The target is a DUF4224 domain-containing protein from Betaproteobacteria.

Target sequence: MNPTLTASELEAITGYRTPSRQLQTLHDRGFTRAYRNRLGEVVLERPHYDAVCRGEYARTNQTRPTVNTTFLRRAA

Starting antibody Fv, with VH and VL each numbered sequentially: VH: EVQLVESGGGLVQPGGSLRLSCAASGFTSSTYIMHWVRQAPGKGLEWVASILSYSGSTSYADSVKGRFTISADTSKNTAYLQMNSLRAEDTAVYYCARLGRTPSSDSDRVHYPYYWGQGTLVTVSS VL: DIQMTQSPSSLSASVGDRVTITCRASQSIDPFFAWYQQKPGKAPKLLIYSASYLQSGVPSRFSGSRSGTDFTLTISSLQPEDFATYYCQQYYGAGFALTFGQGTKVEIK

Structure prediction before any mutation:
Amino acid sequence: MNPTLTASELEAITGYRTPSRQLQTLHDRGFTRAYRNRLGEVVLERPHYDAVCRGEYARTNQTRPTVNTTFLRRAA
Amino acid sequence: EVQLVESGGGLVQPGGSLRLSCAASGFTSSTYIMHWVRQAPGKGLEWVASILSYSGSTSYADSVKGRFTISADTSKNTAYLQMNSLRAEDTAVYYCARLGRTPSSDSDRVHYPYYWGQGTLVTVSS
Amino acid sequence: DIQMTQSPSSLSASVGDRVTITCRASQSIDPFFAWYQQKPGKAPKLLIYSASYLQSGVPSRFSGSRSGTDFTLTISSLQPEDFATYYCQQYYGAGFALTFGQGTKVEIK
């Protein structure tokens, strides 16, 4: 079992061949640790995929303080 | 050419178990997503469960979590639905549905759900 | 999860009428949206995929469109064989919960 999802698996779960659209789909569906490597390929770690599918990983809208730097500076 | 065939339906008492099978033929991709969808008599379509064939990752509707288990044997091109602790509200025709790939050379989009089996009836009755 | 709100729940129309059925998704699902036709005793039959693409073998009187999260199935001139129940369905990020609209029963007057 590959440690990351294969290109064929990424196409199957996202419905897209284009890396930028694959990544957007993954982020929209809660795979917040998906990213593009230096070659522009989407990387999704299999443990992360499985955790999201089991409902064990936090959704993006609750785990990313993207619009307020105050969240980034809090001790708690 | 492409075909999905469900089997394993029948009459069972509440609290009983059944195992449904969905045999696929004519598909060329070994990486696929399989779904079980059910339809109670006179009612609409309700998604039950999904599996990604390669990894075995699964998702379930809240109404069946903890009672139903979806699985796949890719060497046999077959998906299964193990149904335990059956209730009267589980009475339905159970369809398997498999996402296909587009038949056109769409450079970006790769699939849509368009293959369905004929269904198998599960009746849960005392 | 992604909710699909389909309307109307039923309608009656005459042969030759233009029929419109709508679905609204609770979030963006890009074009990963399908329309199905189901006749009594049969499995659902795919009509439209990717919101607007006509499935092979489906008559050209069927068409689909998307505006944001609103999806529309149109039958330009209703035929007797179009008596059926129609369902919308999302498949965005396939492998997770699929959701269907509750269905629209189309009856011929």

All structures and outcomes here are computed predictions, and none comes from an experiment.

Q: The starting design is the first reference. VH His111 packs against target Gly15, while VL Tyr92 lies against target Thr25, Asp28 and Arg29 and hydrogen-bonds to the last two. What follows from changing histidine 111 to isoleucine and tyrosine 92 to aspartate?

A: The mutant ranks lower, and its position on the target is uncertain. Aspartate removes a ring and may repel target Asp28, though either substitution could be responsible.

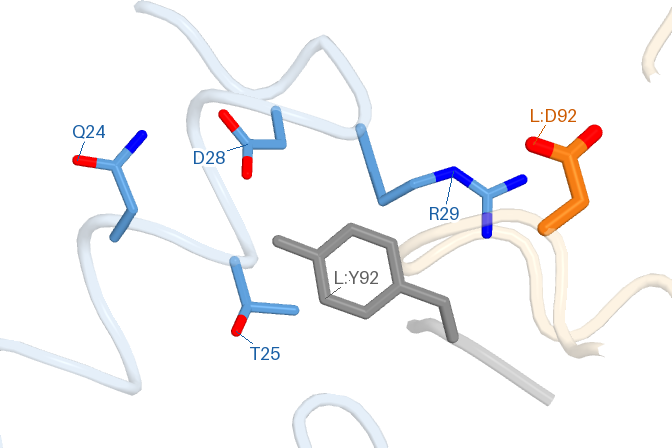
VL tyrosine 92 to aspartate, overlaid on the reference pose by target Thr25, Asp28 and Arg29, with the old side chain gray, the new one orange and target residues blue. Each close-up shows one of several predicted models, with close polar atoms joined by dashes; the discussion ignores those that don't recur across predictions.

Q: VH Tyr54, in CDR-H2, rests on target Glu9. How does tyrosine 54 to lysine fare?

A: It ranks higher and becomes the reference. The lysine makes no lasting contact, so the gain has no direct explanation, although positive charge may suit the surroundings of Glu9.

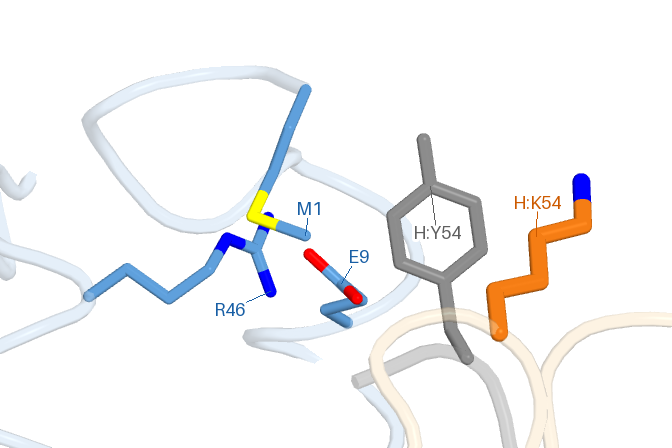
VH tyrosine 54 to lysine, with target Met1, Glu9 and Arg46.

Q: VH Thr31 touches target Ser8 and Glu9, and VL Tyr92 still hydrogen-bonds to target Asp28. What about threonine 31 to arginine with tyrosine 92 to tryptophan?

A: This pair ranks far lower, with no reliable placement. Both side chains grow and may crowd the target's helices. Tryptophan, like aspartate earlier, also lacks the tyrosine hydroxyl.

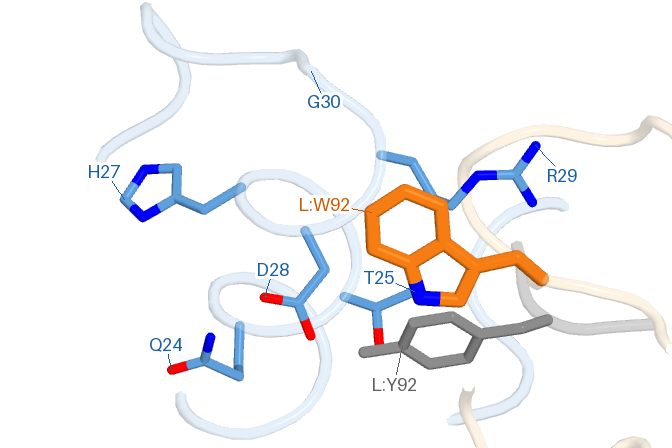
VL tyrosine 92 to tryptophan, overlaid on the reference pose by target Thr25, Asp28 and Arg29.

Q: VH Leu52 meets target Glu9, Ile13 and Tyr49, and VL Phe32 covers target Gly15 and Tyr16. What happens with leucine 52 to glycine and phenylalanine 32 to leucine?

A: The mutant ranks far lower and has no dependable binding geometry. Both substitutions remove nonpolar surface, and this comparison alone cannot separate them.

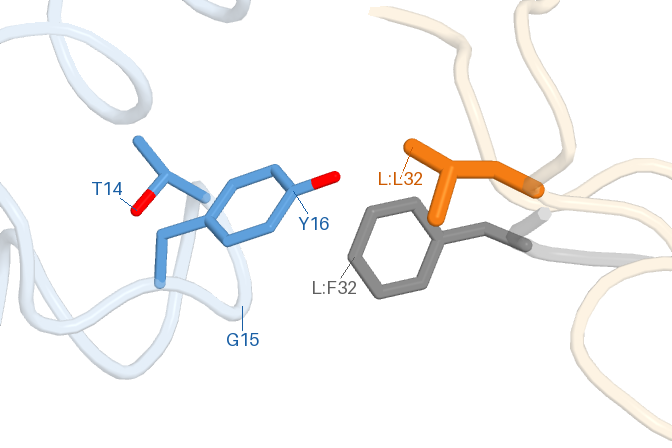
VL phenylalanine 32 to leucine, overlaid on the reference pose by target Thr14, Gly15 and Tyr16.

Q: And VL phenylalanine 32 to leucine alone, at that same Gly15 and Tyr16 contact?

A: It ranks about level, so the reference stays. Leucine keeps only Tyr16, while VL Asp30 gains a salt bridge to target Arg21, perhaps compensating. The previous drop therefore probably owes much to glycine at VH 52.

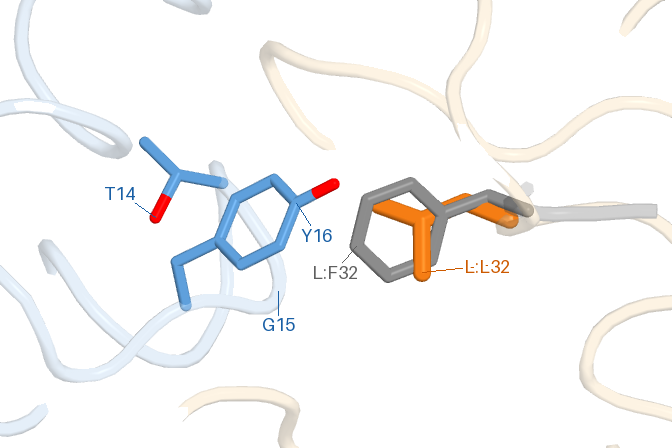
VL phenylalanine 32 to leucine, with target Thr14, Gly15 and Tyr16.

Q: VH Leu52 sits against target Glu9, Ile13 and Tyr49, and the backbone of VL Gly93 hydrogen-bonds to target Arg29. How do leucine 52 to arginine and glycine 93 to lysine compare?

A: Together they rank far lower, leaving the arrangement unresolved. Arginine may bury a charge against Ile13, and lysine may strain CDR-L3 or repel Arg29.

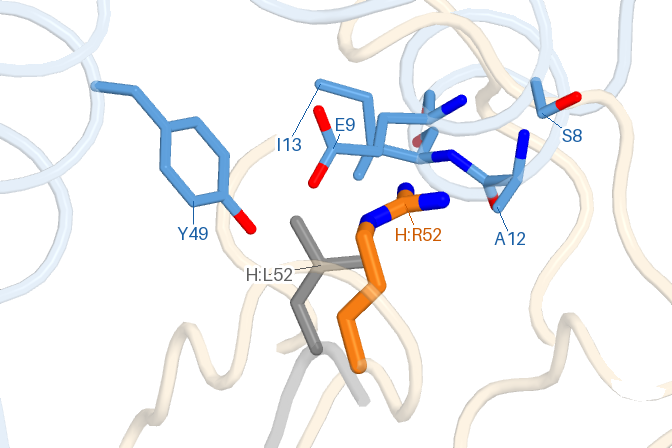
VH leucine 52 to arginine, overlaid on the reference pose by target Glu9, Ile13 and Tyr49.

Q: VH Ser57 touches target Tyr49 and hydrogen-bonds to Asp50. VH Asp108, in CDR-H3, touches target Tyr16, hydrogen-bonds to Arg17 and Thr18, and forms a salt bridge with Arg21. What of serine 57 to aspartate with aspartate 108 to glutamate?

A: The result ranks far lower, and no clear pose emerges. VH Asp57 would face another acid in target Asp50. Glutamate keeps the charge at 108, but its extra length could disrupt closely spaced hydrogen bonds.

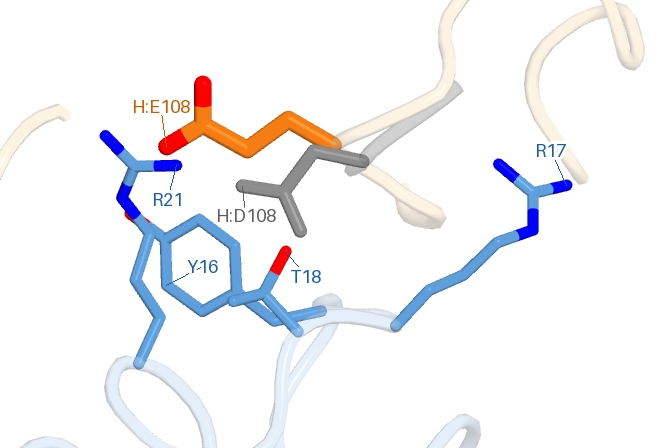
VH aspartate 108 to glutamate, overlaid on the reference pose by target Tyr16, Arg17, Thr18 and Arg21.

Q: VH Ile33 packs on target Ala12 and Ile13, beside VH Leu52 on Glu9, Ile13 and Tyr49. Where do isoleucine 33 to tyrosine and leucine 52 to phenylalanine lead?

A: The mutant ranks lower. Both rings reach Ile13, but Tyr33 loses Ala12, and Phe52 trades Glu9 and Tyr49 for it. VH Thr31 also leaves target Ser8, and VL Phe96 leaves target Cys53, suggesting that the added bulk shifts the fit.

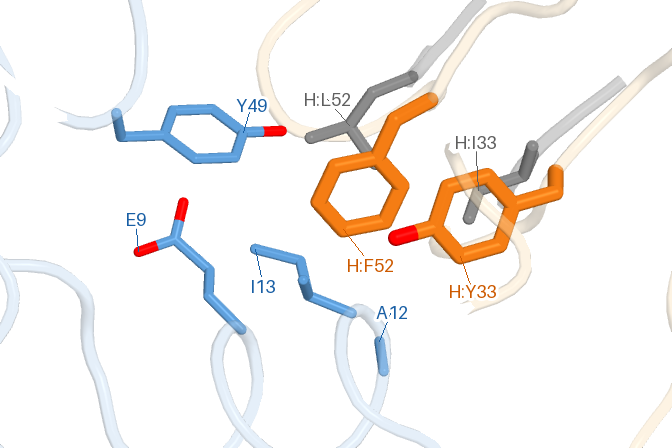
VH leucine 52 to phenylalanine and isoleucine 33 to tyrosine, with the reference overlaid on the mutant's pose by target Glu9, Ala12, Ile13 and Tyr49.

Q: VH Tyr112 has no persistent target contact, whereas VL Phe96 touches target Arg29, Phe31, Val52 and Cys53. What comes of tyrosine 112 to arginine with phenylalanine 96 to valine?

A: The pair ranks higher and is carried forward. Arg112 packs on target Ala12 and hydrogen-bonds to the backbone of Glu11 and Ala12. Val96 retains Arg29 and Phe31, and VH Asp108 loses a hydrogen bond to the target Arg17 backbone. Arginine plausibly suits the carbonyls near the helix end, but its share of the gain is unknown.

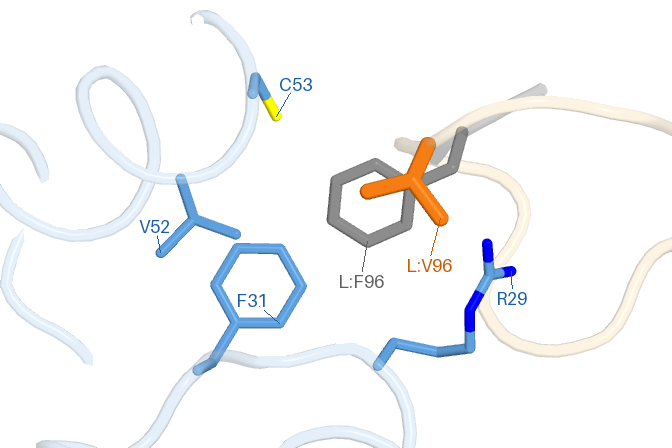
VL phenylalanine 96 to valine, with target Arg29, Phe31, Val52 and Cys53.

Q: VH Val110 packs on target Glu11, Gly15 and Arg17 and pairs backbones with Gly15. VL Phe32 lies over target Gly15 and Tyr16. How do valine 110 to leucine and phenylalanine 32 to tryptophan perform?

A: They rank higher, giving a new reference. Both keep their contacts, Trp32 adds a hydrogen bond to Tyr16, and VH Arg112 now reaches Gly15. Having no side chain, Gly15 probably leaves room for larger neighbours, and tryptophan offers a donor that phenylalanine and leucine lack. Either substitution may contribute.

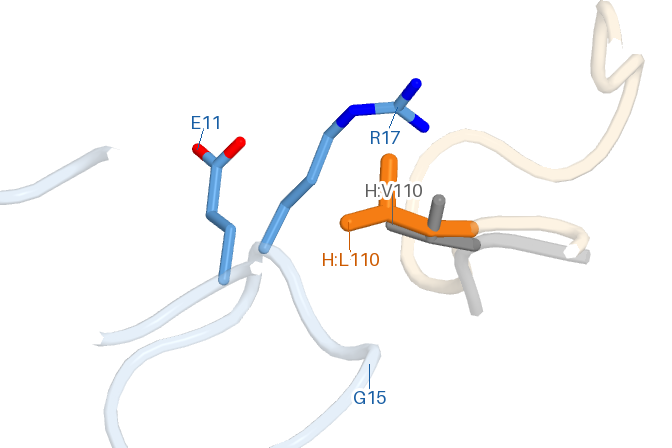
VH valine 110 to leucine, with target Glu11, Gly15 and Arg17.

Q: VH Ser59 touches target Cys53. What does serine 59 to leucine do?

A: It ranks far lower. Leucine still touches Cys53, but VH Lys65 loses its hydrogen bond to the backbone of target Arg54. Space may be tight, though these contacts hardly explain so large a drop.

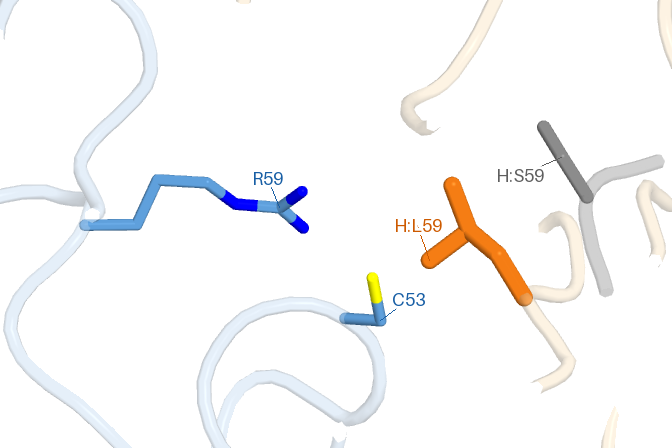
VH serine 59 to leucine, with target Cys53 and Arg59.

Q: VH Ser57 contacts target Tyr49 and Asp50, and the backbone of VL Ala97 hydrogen-bonds to target Arg29. What about serine 57 to leucine with alanine 97 to serine?

A: This mutant ranks higher and takes over as the reference. Leu57 gives up the Asp50 hydrogen bond and packs on target Leu5, Arg46 and Tyr49, while VH Leu52 releases Tyr49. Ser97 hydrogen-bonds to Arg29 through its side chain. Broader nonpolar packing, the new hydroxyl or both could explain the gain.

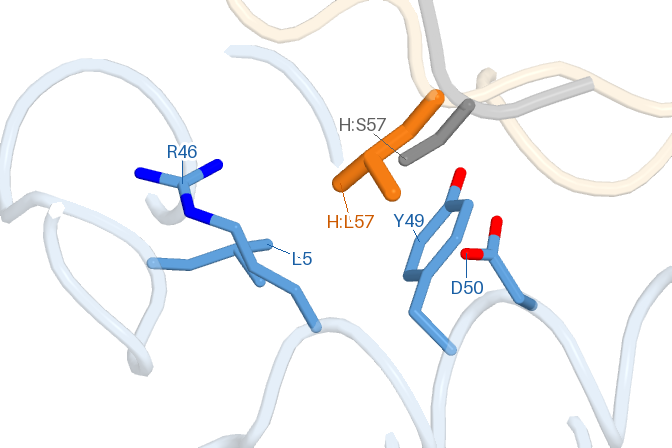
VH serine 57 to leucine, with target Leu5, Arg46, Tyr49 and Asp50.

Q: VH Leu57 now covers target Leu5, Arg46 and Tyr49, and VL Asp30 both packs against and hydrogen-bonds to target Tyr16. What follows from leucine 57 to phenylalanine and aspartate 30 to leucine?

A: The combination ranks far lower. Phe57 exchanges Leu5 for Asp50, and Leu30 only grazes Tyr16. VH Leu52 regains Tyr49, but VH Ile33 loses target Ala12 and VH Asp106 loses target Arg17. A poorly fitting ring and the missing hydrogen bond are both plausible causes.

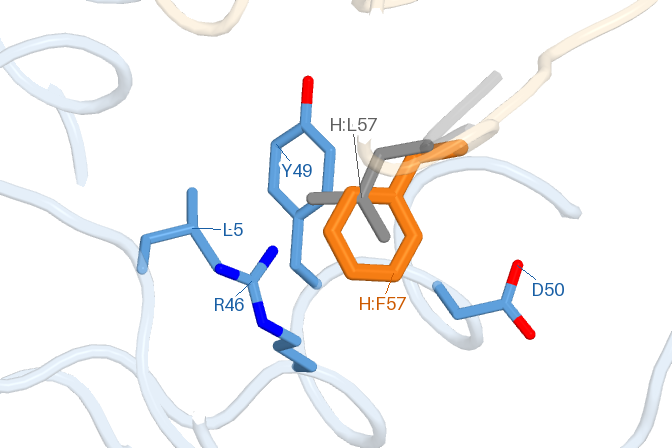
VH leucine 57 to phenylalanine, with target Leu5, Arg46, Tyr49 and Asp50.

Q: With VH Ile33 on target Ala12 and Ile13, and VL Asp30 on target Tyr16, how do isoleucine 33 to aspartate and aspartate 30 to tyrosine fare?

A: They rank far lower, without a trustworthy pose. Position 33 would press a charge onto nonpolar residues, and position 30 again loses its carboxylate. Either could be costly.

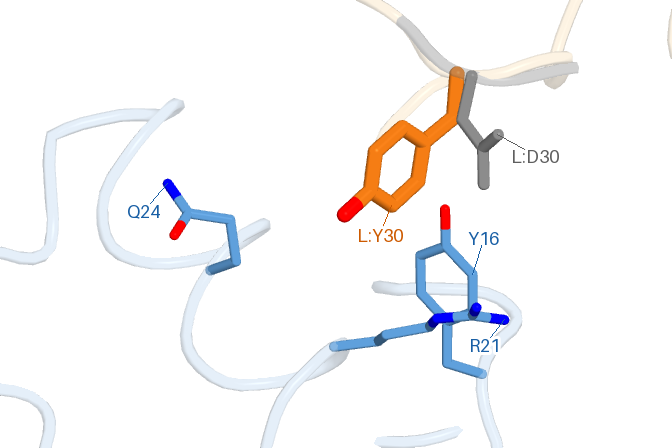
VL aspartate 30 to tyrosine, overlaid on the reference pose by target Tyr16, Arg21 and Gln24.

Q: VH Leu52 touches target Glu9 and Ile13, and VH Leu57 touches Leu5, Arg46 and Tyr49. What results from leucine 52 to asparagine and leucine 57 to serine?

A: The mutant ranks far lower and cannot be placed with confidence. Earlier references tolerated Ser57, so asparagine, or losing both leucines at once, probably leaves the nonpolar patch poorly covered.

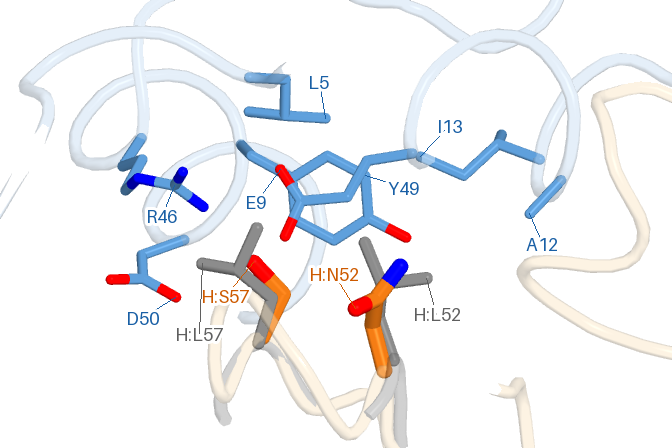
VH leucine 52 to asparagine and leucine 57 to serine, overlaid on the reference pose by target Leu5, Ile13, Arg46 and Tyr49.

Q: The backbone of VH Asp106 hydrogen-bonds to target Arg17, and VL Val96 packs on target Arg29 and Phe31. What about aspartate 106 to proline with valine 96 to tryptophan?

A: The pair ranks far lower. Pro106 loses steady contact, while Trp96 leaves Arg29 and spans target Ile13, Phe31, Tyr49 and Cys53. VH Ser55 gains target Glu9, but VH Thr31 loses Ser8 and Glu9, and VH Leu52 loses Ile13. Tryptophan may wedge the surfaces apart, or proline may distort CDR-H3.

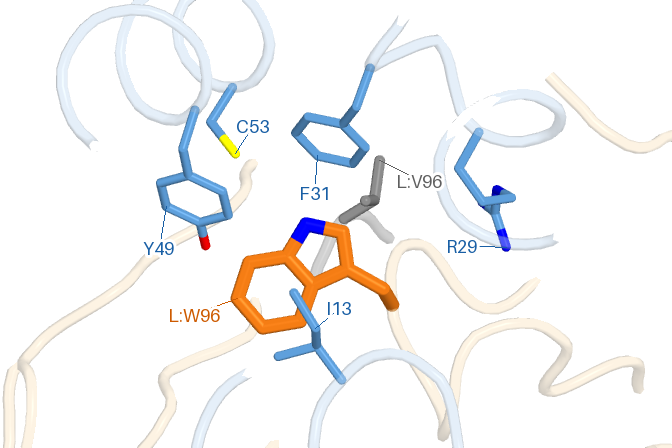
VL valine 96 to tryptophan, with target Ile13, Arg29, Phe31, Tyr49 and Cys53.

The best design carries VH Lys54, Leu57, Leu110 and Arg112 with VL Trp32, Val96 and Ser97. It ranks far higher than the start, and its interface is predicted with confidence.

Final sequence: VH: EVQLVESGGGLVQPGGSLRLSCAASGFTSSTYIMHWVRQAPGKGLEWVASILSKSGLTSYADSVKGRFTISADTSKNTAYLQMNSLRAEDTAVYYCARLGRTPSSDSDRLHRPYYWGQGTLVTVSS VL: DIQMTQSPSSLSASVGDRVTITCRASQSIDPWFAWYQQKPGKAPKLLIYSASYLQSGVPSRFSGSRSGTDFTLTISSLQPEDFATYYCQQYYGAGVSLTFGQGTKVEIK

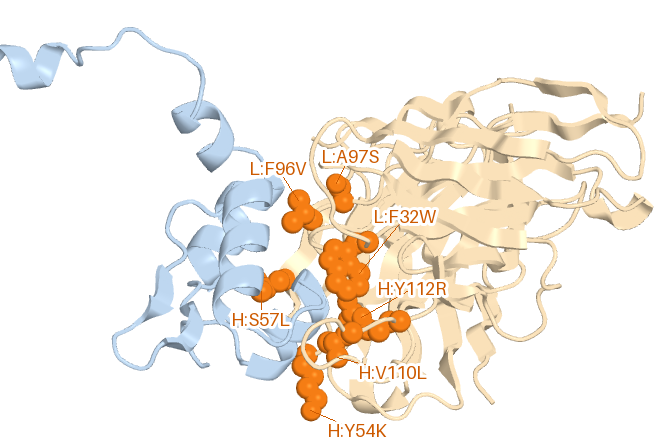
The final complex, with the target pale blue, the binder pale orange and side chains that differ from the start as orange spheres.

The predictions favor medium-sized aliphatic side chains at VH 33, 52 and 57, covering target Leu5, Ala12, Ile13 and Tyr49, with a small serine at VH 59 and lysine over tyrosine at VH 54. Around target Glu11 to Arg21, they favor VH Asp108 and VL Asp30 as polar anchors, VH Leu110 and VL Trp32 for packing, and VH Arg112 for backbone hydrogen bonds. Near target Asp28, Arg29 and Phe31, they favor VL Tyr92, a compact Val96 and the hydroxyl of Ser97.

They disfavor leucine at VH 59, and mutants that put charges or rings at VH 33, 52 or 57, strip or polarize VH 52, or replace VH Asp108, VL Asp30 or VL Tyr92. Most of these preferences come from paired substitutions, so they are less certain for any single position.